Designing an antibody Fv against a DPANN PIN domain protein

The residue that stood out on this target, a PIN domain-containing protein from the DPANN group, was a helical glutamate, approached in the starting model by side chains from both antibody chains. Nothing here was measured in a lab: the structures were predicted, and each outcome was computed from them.

Target: MYFFDTYAIIELMKKNPNYERFGDFKIVTSVMNIGELYNIILREKGKAEADNWFGNFNFELVEISPEVMIKSVYFRYLNKNKNISSTDSVGYTLALKHNLKFLTVDKQFEKMSNVEFVK

Starting design: VH: EVKLEESGGGLVQPGGSMKLSCAASGFTFRTYWMDWVRQSPEKGLEWVAEIDNVLNDYAIHYAESVKGRFTVSRDDSKSSVYLQMNSLRAEDTGIYYCSGRWQRYWGQGTLVTVSA VL: QVVLTQSPGIMSASPGEKVTITCSASSSVDYMYWFQQKPGTSPKLWIYSTNRLASGVPARFRGSGSGTSYSLTISRMEAEDAATYYCQQRTDSSQTFGGGTKLEIK

Predicted structure:
Amino acid sequence: MYFFDTYAIIELMKKNPNYERFGDFKIVTSVMNIGELYNIILREKGKAEADNWFGNFNFELVEISPEVMIKSVYFRYLNKNKNISSTDSVGYTLALKHNLKFLTVDKQFEKMSNVEFVK
Amino acid sequence: EVKLEESGGGLVQPGGSMKLSCAASGFTFRTYWMDWVRQSPEKGLEWVAEIDNVLNDYAIHYAESVKGRFTVSRDDSKSSVYLQMNSLRAEDTGIYYCSGRWQRYWGQGTLVTVSA
Amino acid sequence: QVVLTQSPGIMSASPGEKVTITCSASSSVDYMYWFQQKPGTSPKLWIYSTNRLASGVPARFRGSGSGTSYSLTISRMEAEDAATYYCQQRTDSSQTFGGGTKLEIK
């Protein structure tokens, strides 16, 4: 089971062959990743298309608790020499909490534990 | 549980029209391209059409044998894909499947018979 | 359009025999896909991206090949493997299937 970062979802939608095997798994992500995905579609296709595409969506979402937020902020603090986003810090923390692998296109995570790095 | 359910097949005369529907559930339908594939004893499995997702501008491709006669469409809010078939010919006879999620899931198929 | 030619069209194998089904493409393709179909049922994705088994497919199955020459291999035939197998290729704007290989148990 995997936690999909936003760009992992994008690569899956673009039919990247390296993402074909992830078609066996439900897309599990967070509300922060949904916000990023909506922003990408909003900027590229406009509000009407983005709202239509997100109508009645059924992504499997894991909840972001205050505990998760605090742990993700500390993770980002420990990695302040890297350019890791809040969304990715929360996603990685959620993946660890729920015993999911963090599926990401971001090479900054490649050597971290519990990561599936796929470009 | 993933389900794909085709409907709308039946008997039609040559030159006639028919619209097939496919309703999907149990997966994030809007993130995947969808296909129509047909099967007959003479030709076996034959891809008919595909329709892609929003990031690929809902791009549509048809097999040459149906181009200009068939129209595929999708409605992401209803998790549904459709196939409008016009100017039907005897060689269009077969079982029509919809498939999705990298073609991992197929419906049970709906039979289309084009006969005078 | 890429034409896929499967060989043999029909074959029989005894339990425990090694089975090889081939698929020849008229021009080079990057990946081959395989589907299993039993009478009265829909096709099932069996092997994807040339050599990856779909979910639930027994480990005795193997996909291999590159360019214009691809194969599906069963290391030890079992009665449940009797079915028709289709190869498939996908390009940006077109997909084609092979004519199928009917595999029977002796």

That glutamate was Glu20. Numbering runs sequentially along each chain, with no antibody scheme. Binder residues are marked heavy or light, and unmarked ones belong to the target. Each round modified the incumbent, meaning the best design so far.

The first round tried light Y48F, at a framework tyrosine resting against Glu20 and Arg21. In a word, the prediction was neutral. Phenylalanine kept both contacts, so the hydroxyl appeared dispensable. The starting design remained the incumbent.

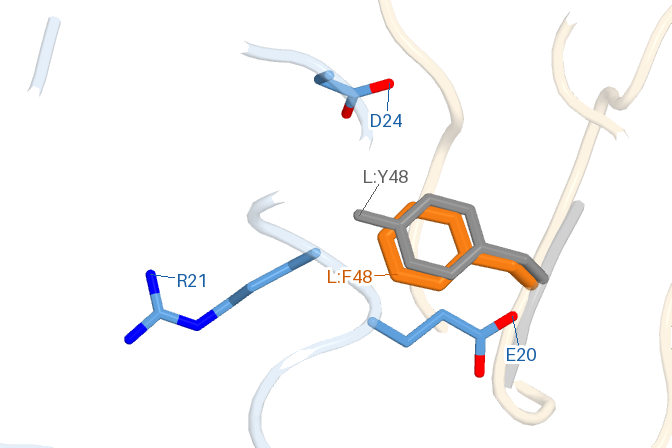
Light Y48F near Glu20, Arg21 and Asp24, with the old side chain gray, the new one orange and target residues blue. In every panel, a dashed line is a polar contact in that particular model; only those that persist from model to model count as bonds in the text.

Next came heavy R101V in CDR-H3, where the arginine hydrogen-bonded to the backbone of Gly23 and Phe25. For binding the target, the variant was predicted to be superior, and it became the incumbent. Valine simply sat against Gly23, while heavy Phe27 lost a backbone hydrogen bond to Asn58 and heavy Trp102 lost touch with Leu12. Those contacts don't explain a gain, though a compact side chain may have been cheaper to immobilize and strip of water than arginine.

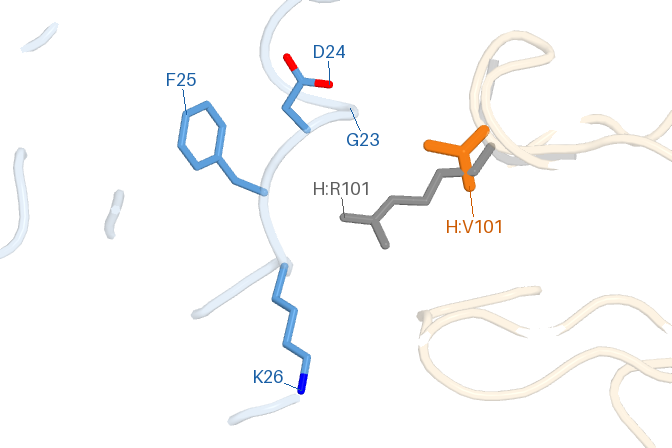
Heavy R101V with Gly23, Asp24 and Phe25.

Heavy R30G removed a CDR-H1 side chain that lay against Trp53 and hydrogen-bonded to the backbone of Trp53, Gly55 and Asn56. The modelled interaction gained strength, and the change was carried forward. Glycine kept only the bond from its own backbone to Trp53. Heavy Thr28, Val54 and Asp76 picked up Ile27, Lys45 and Trp53 respectively, while heavy Thr31 let go of Trp53 and Phe59, and heavy Tyr32 of Leu12. My inference was that shedding the bulk let the loops settle more comfortably.

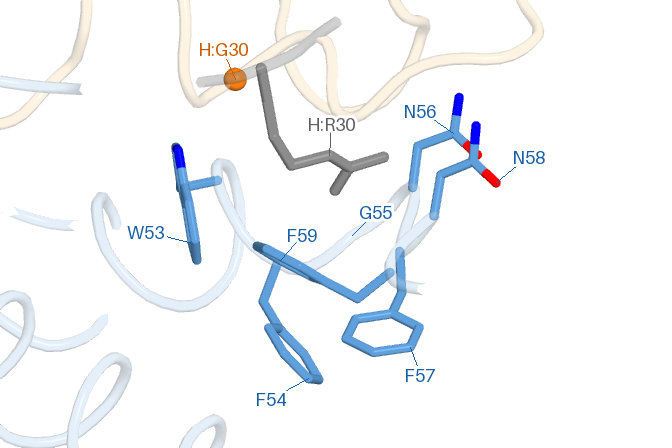
Heavy R30G with Trp53, Gly55 and Asn56.

Heavy V54D altered a CDR-H2 valine nestled against Ile41, Lys45 and Trp53. Against the incumbent, it was predicted to leave a poorer binder, and was dropped. Aspartate made a salt bridge and a backbone hydrogen bond with Lys45, but gave up the hydrophobic packing and sat near the like charge of Glu49. One ion pair probably could not pay for both.

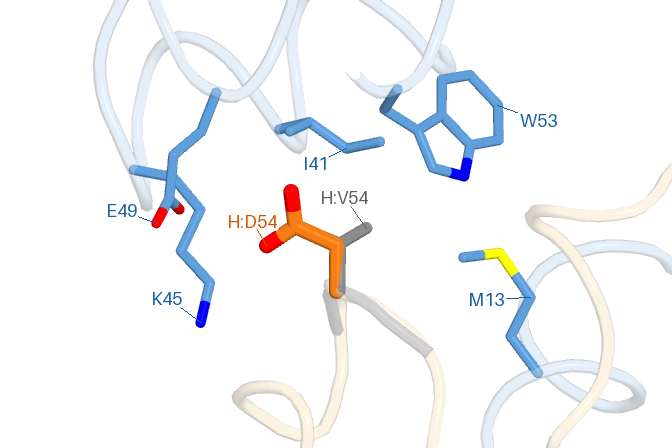
Heavy V54D with Ile41, Lys45, Glu49 and Trp53.

Light T91D changed a CDR-L3 threonine that had no persistent contact with the target. With it in the binder, predicted affinity held, and the incumbent stayed. Aspartate found no partner either, presumably being too far away to matter.

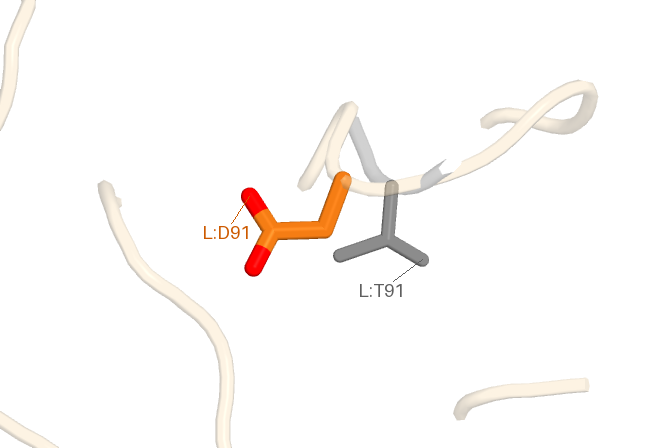
Light T91D, with no target residue close enough to draw.

The following round paired heavy R104P with light Y33N. Heavy Arg104, in CDR-H3, formed a salt bridge with Asp24, touched Gly23 and hydrogen-bonded to the Glu20 backbone. Light Tyr33, in CDR-L1, lay against Glu20 and hydrogen-bonded to it. Adding the pair made predicted binding far weaker, so it was discarded. The complex could not be modelled confidently, leaving no new contacts to read. Proline cannot supply arginine's charge and asparagine lacks tyrosine's reach, but the blame could not be divided between them.

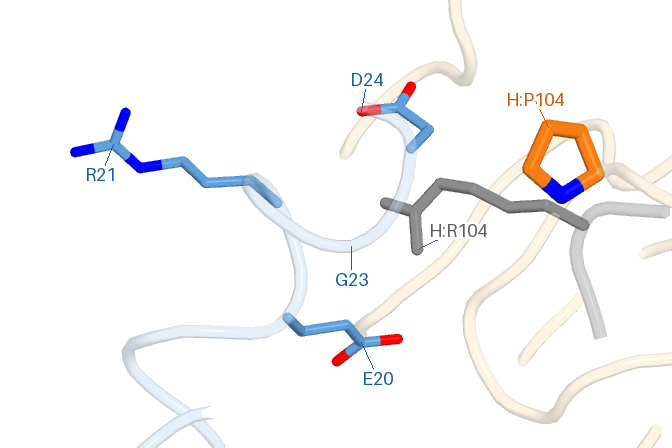
Heavy R104P with Glu20, Gly23 and Asp24.

Light S55T involved a CDR-L2 serine that only grazed Asp24. If I had to sum up the prediction in a word, it would be neutral, and the serine stayed. Threonine did hydrogen-bond to Asp24, but at the rim of an interface such a bond may merely replace one to water.

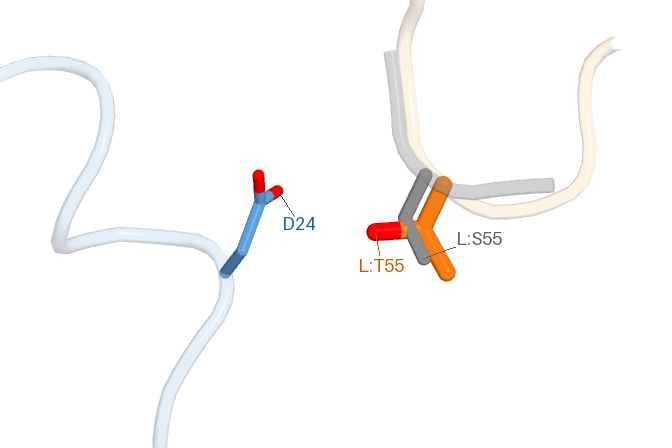
Light S55T beside Asp24.

Heavy Y58G/R104H combined a change at a CDR-H2 tyrosine, by then just brushing Glu49 and Asn52, with one at the arginine bridging to Asp24. As a binder, the variant was predicted to be far inferior, and was not kept. Glycine made no lasting contact. Histidine leaned on Glu20 and hydrogen-bonded to it but missed Asp24, and light Tyr33 lost its hold on Glu20. Heavy-chain packing shifted too. I suspected the disruption around the two acids, although glycine could also have loosened CDR-H2.

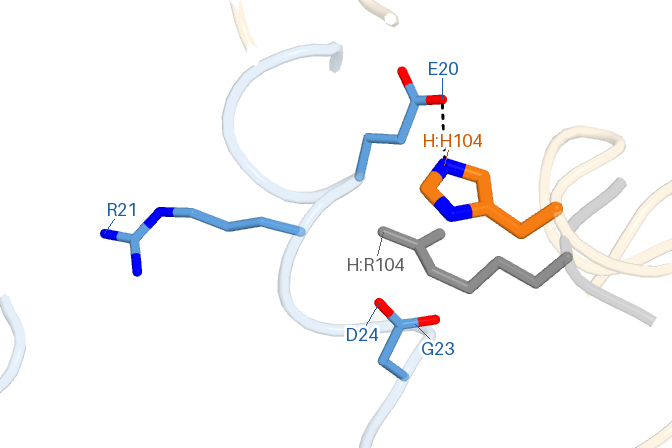
Heavy R104H with Glu20, Gly23 and Asp24.

Heavy Y58L with light S49R replaced that same tyrosine and a CDR-L2 serine hydrogen-bonded to Glu20. The modelled interaction kept about the same strength, so the incumbent stood. Leucine had no regular contact, while arginine lay along Pro17 and Glu20 and bonded to the Pro17 backbone without forming a salt bridge. Unless the effects cancelled, the heavy Tyr58 ring mattered little, which strengthened my suspicion of heavy R104H in the previous round.

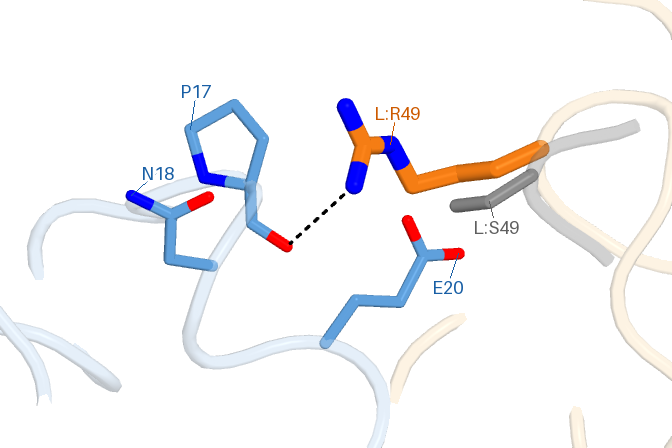
Light S49R with Pro17, Asn18 and Glu20.

Then came heavy L55F/W102R. The CDR-H2 leucine rested on Ile10 and Met13, and the CDR-H3 tryptophan on Lys15 and Glu20. Against the incumbent, the pair was predicted to give a much poorer binder, and was set aside. Phenylalanine kept the leucine's partners and added Ile40 and Ile41. Arginine formed a salt bridge with Glu20 and bonded to the Leu12 backbone, but left Lys15. Elsewhere, heavy Thr28 lost Ile27 and heavy Ser77 lost a hydrogen bond to Asn52, so the local gains may have come at the cost of overall fit.

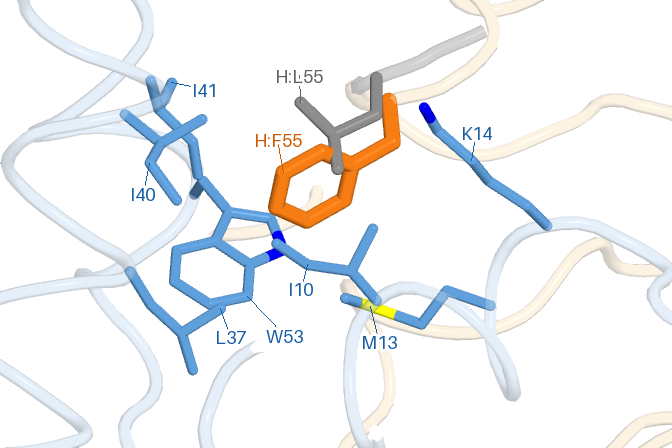
Heavy L55F with Ile10, Met13, Ile40 and Ile41.

Light S55W returned to the serine at the fringe of Asp24. With tryptophan there, computed affinity held, and nothing was carried forward. Even this large ring hardly met Asp24, suggesting that the position had open space around it.

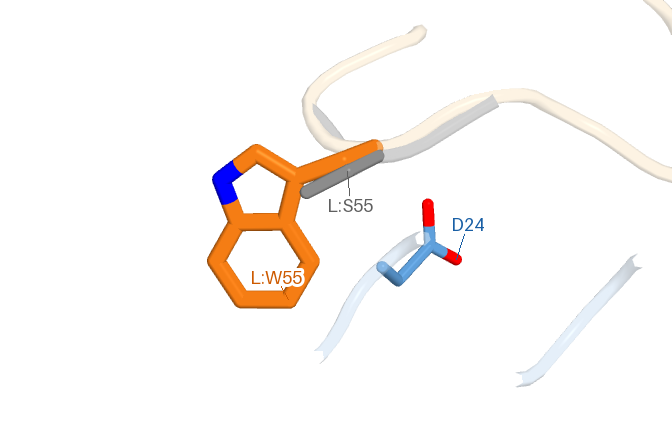
Light S55W beside Asp24.

Heavy W102R was then tried alone, again replacing the ring that lay on Lys15 and Glu20. Adding it made predicted binding weaker, and the tryptophan stayed. Arginine touched both residues, with the Glu20 salt bridge and the Leu12 backbone bond as before, and heavy Glu50 gained a salt bridge to Lys15. A broad ring probably covered the carbon stems of these charged residues better than a flexible cation could. The drop was smaller than with the pair, implying that heavy L55F had added a cost of its own, perhaps through crowding.

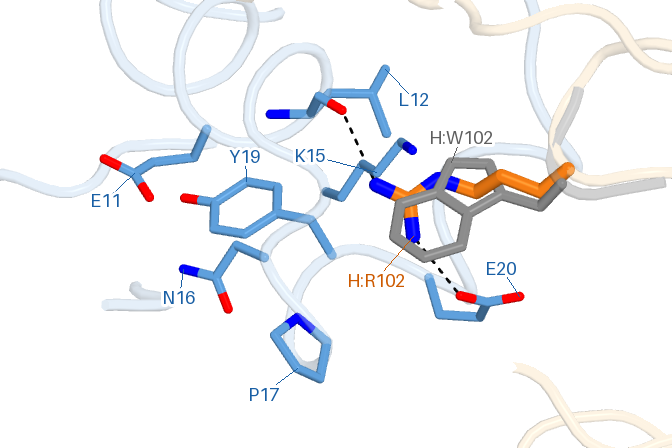
Heavy W102R with Leu12, Lys15 and Glu20.

Heavy F27S changed a CDR-H1 residue whose only link to the target, when present, was a backbone hydrogen bond to Asn58. In two words, the prediction was much worse, and the incumbent stood. Serine made that bond too, but heavy Thr28 lost Ile27, heavy Asp76 lost Trp53 and heavy Ser77 lost its bond to Asn52, despite some gains elsewhere. Phenylalanine at this position commonly tucks into the antibody and supports CDR-H1, so the damage was probably indirect.

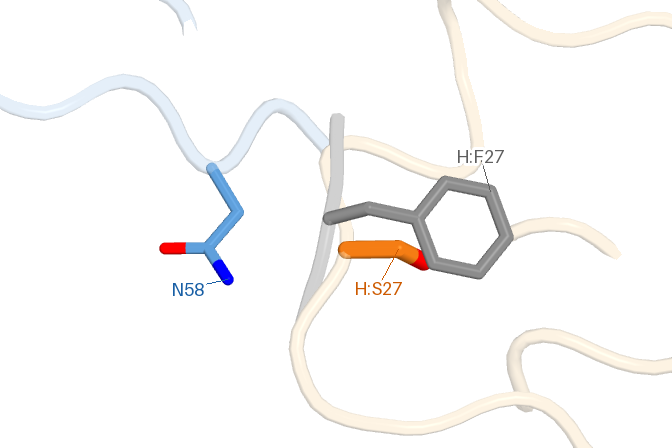
Heavy F27S beside Asn58.

Heavy T28A/T31V replaced two CDR-H1 threonines, the first touching Ile27 and Phe59, the second Met13 and Ile27. For binding the target, the variant was predicted to be superior, and it became the incumbent. Alanine kept only Phe59, valine reached Leu12, Met13, Ile27 and Phe59, and heavy Tyr32 gained Ile27. Valine is shaped like threonine with a methyl in place of the hydroxyl, so shedding polar groups plausibly suited this greasy patch. Neither change was tested alone, so they shared the credit.

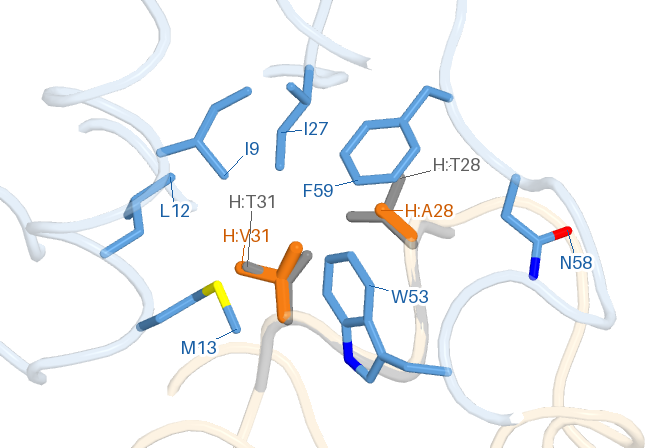
Heavy T28A/T31V with Leu12, Met13, Ile27 and Phe59.

Light S49K/S55N changed the serine bonded to Glu20 and the one skimming Asp24. The modelled interaction kept its strength, and the pair was not adopted. Lysine, much like arginine earlier, lay against Glu20 and bonded to the Pro17 backbone without making a salt bridge, while asparagine scarcely reached Asp24. Both positions again looked tolerant.

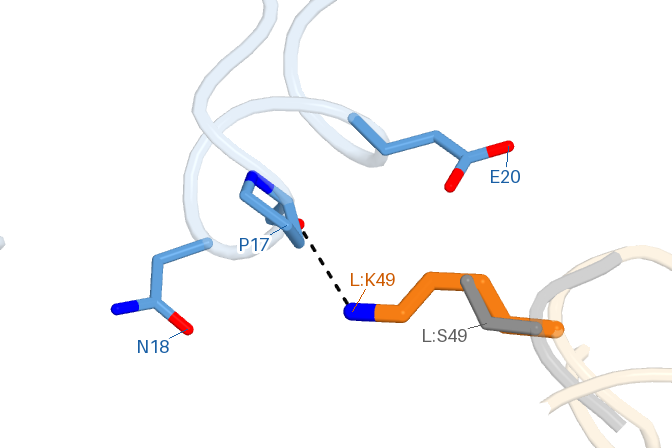
Light S49K with Pro17, Asn18 and Glu20.

The best design overall carried heavy T28A/R30G/T31V/R101V and an unchanged light chain. It had a confidently modelled interface and was predicted to bind far better than the start.

Final design: VH: EVKLEESGGGLVQPGGSMKLSCAASGFAFGVYWMDWVRQSPEKGLEWVAEIDNVLNDYAIHYAESVKGRFTVSRDDSKSSVYLQMNSLRAEDTGIYYCSGVWQRYWGQGTLVTVSA VL: QVVLTQSPGIMSASPGEKVTITCSASSSVDYMYWFQQKPGTSPKLWIYSTNRLASGVPARFRGSGSGTSYSLTISRMEAEDAATYYCQQRTDSSQTFGGGTKLEIK

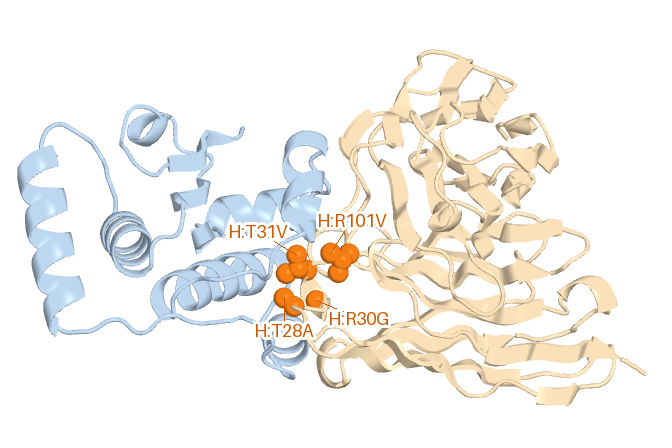
The whole final complex, with the target pale blue, the binder pale orange and side chains that differ from the start as orange spheres.

The predictions favored compact, nonpolar side chains on the target's hydrophobic surface: heavy Ala28 and Val31 together over Leu12, Met13, Ile27 and Phe59, heavy Val54 against Ile41 and Trp53, and heavy Leu55 on Ile10 and Met13. They also preferred glycine at heavy 30 and valine at heavy 101 to arginines that bonded to the target's backbone.

On the charged side, they favored keeping the heavy Trp102 ring across Lys15 and Glu20, heavy Arg104 at Asp24 and light Tyr33 at Glu20, although the last two were only changed in pairs. Heavy Asp52 and Asp57 and light Arg90 formed salt bridges with Lys15, Lys45 and Glu20 respectively, but went untested. Light positions 48, 49, 55 and 91 offered no predicted gain from the changes tried. The things to avoid, by these models, were trading good packing for a salt bridge at heavy 54 or 102, probably enlarging heavy 55, and removing the heavy Phe27 ring, which appeared to hold its loop in shape.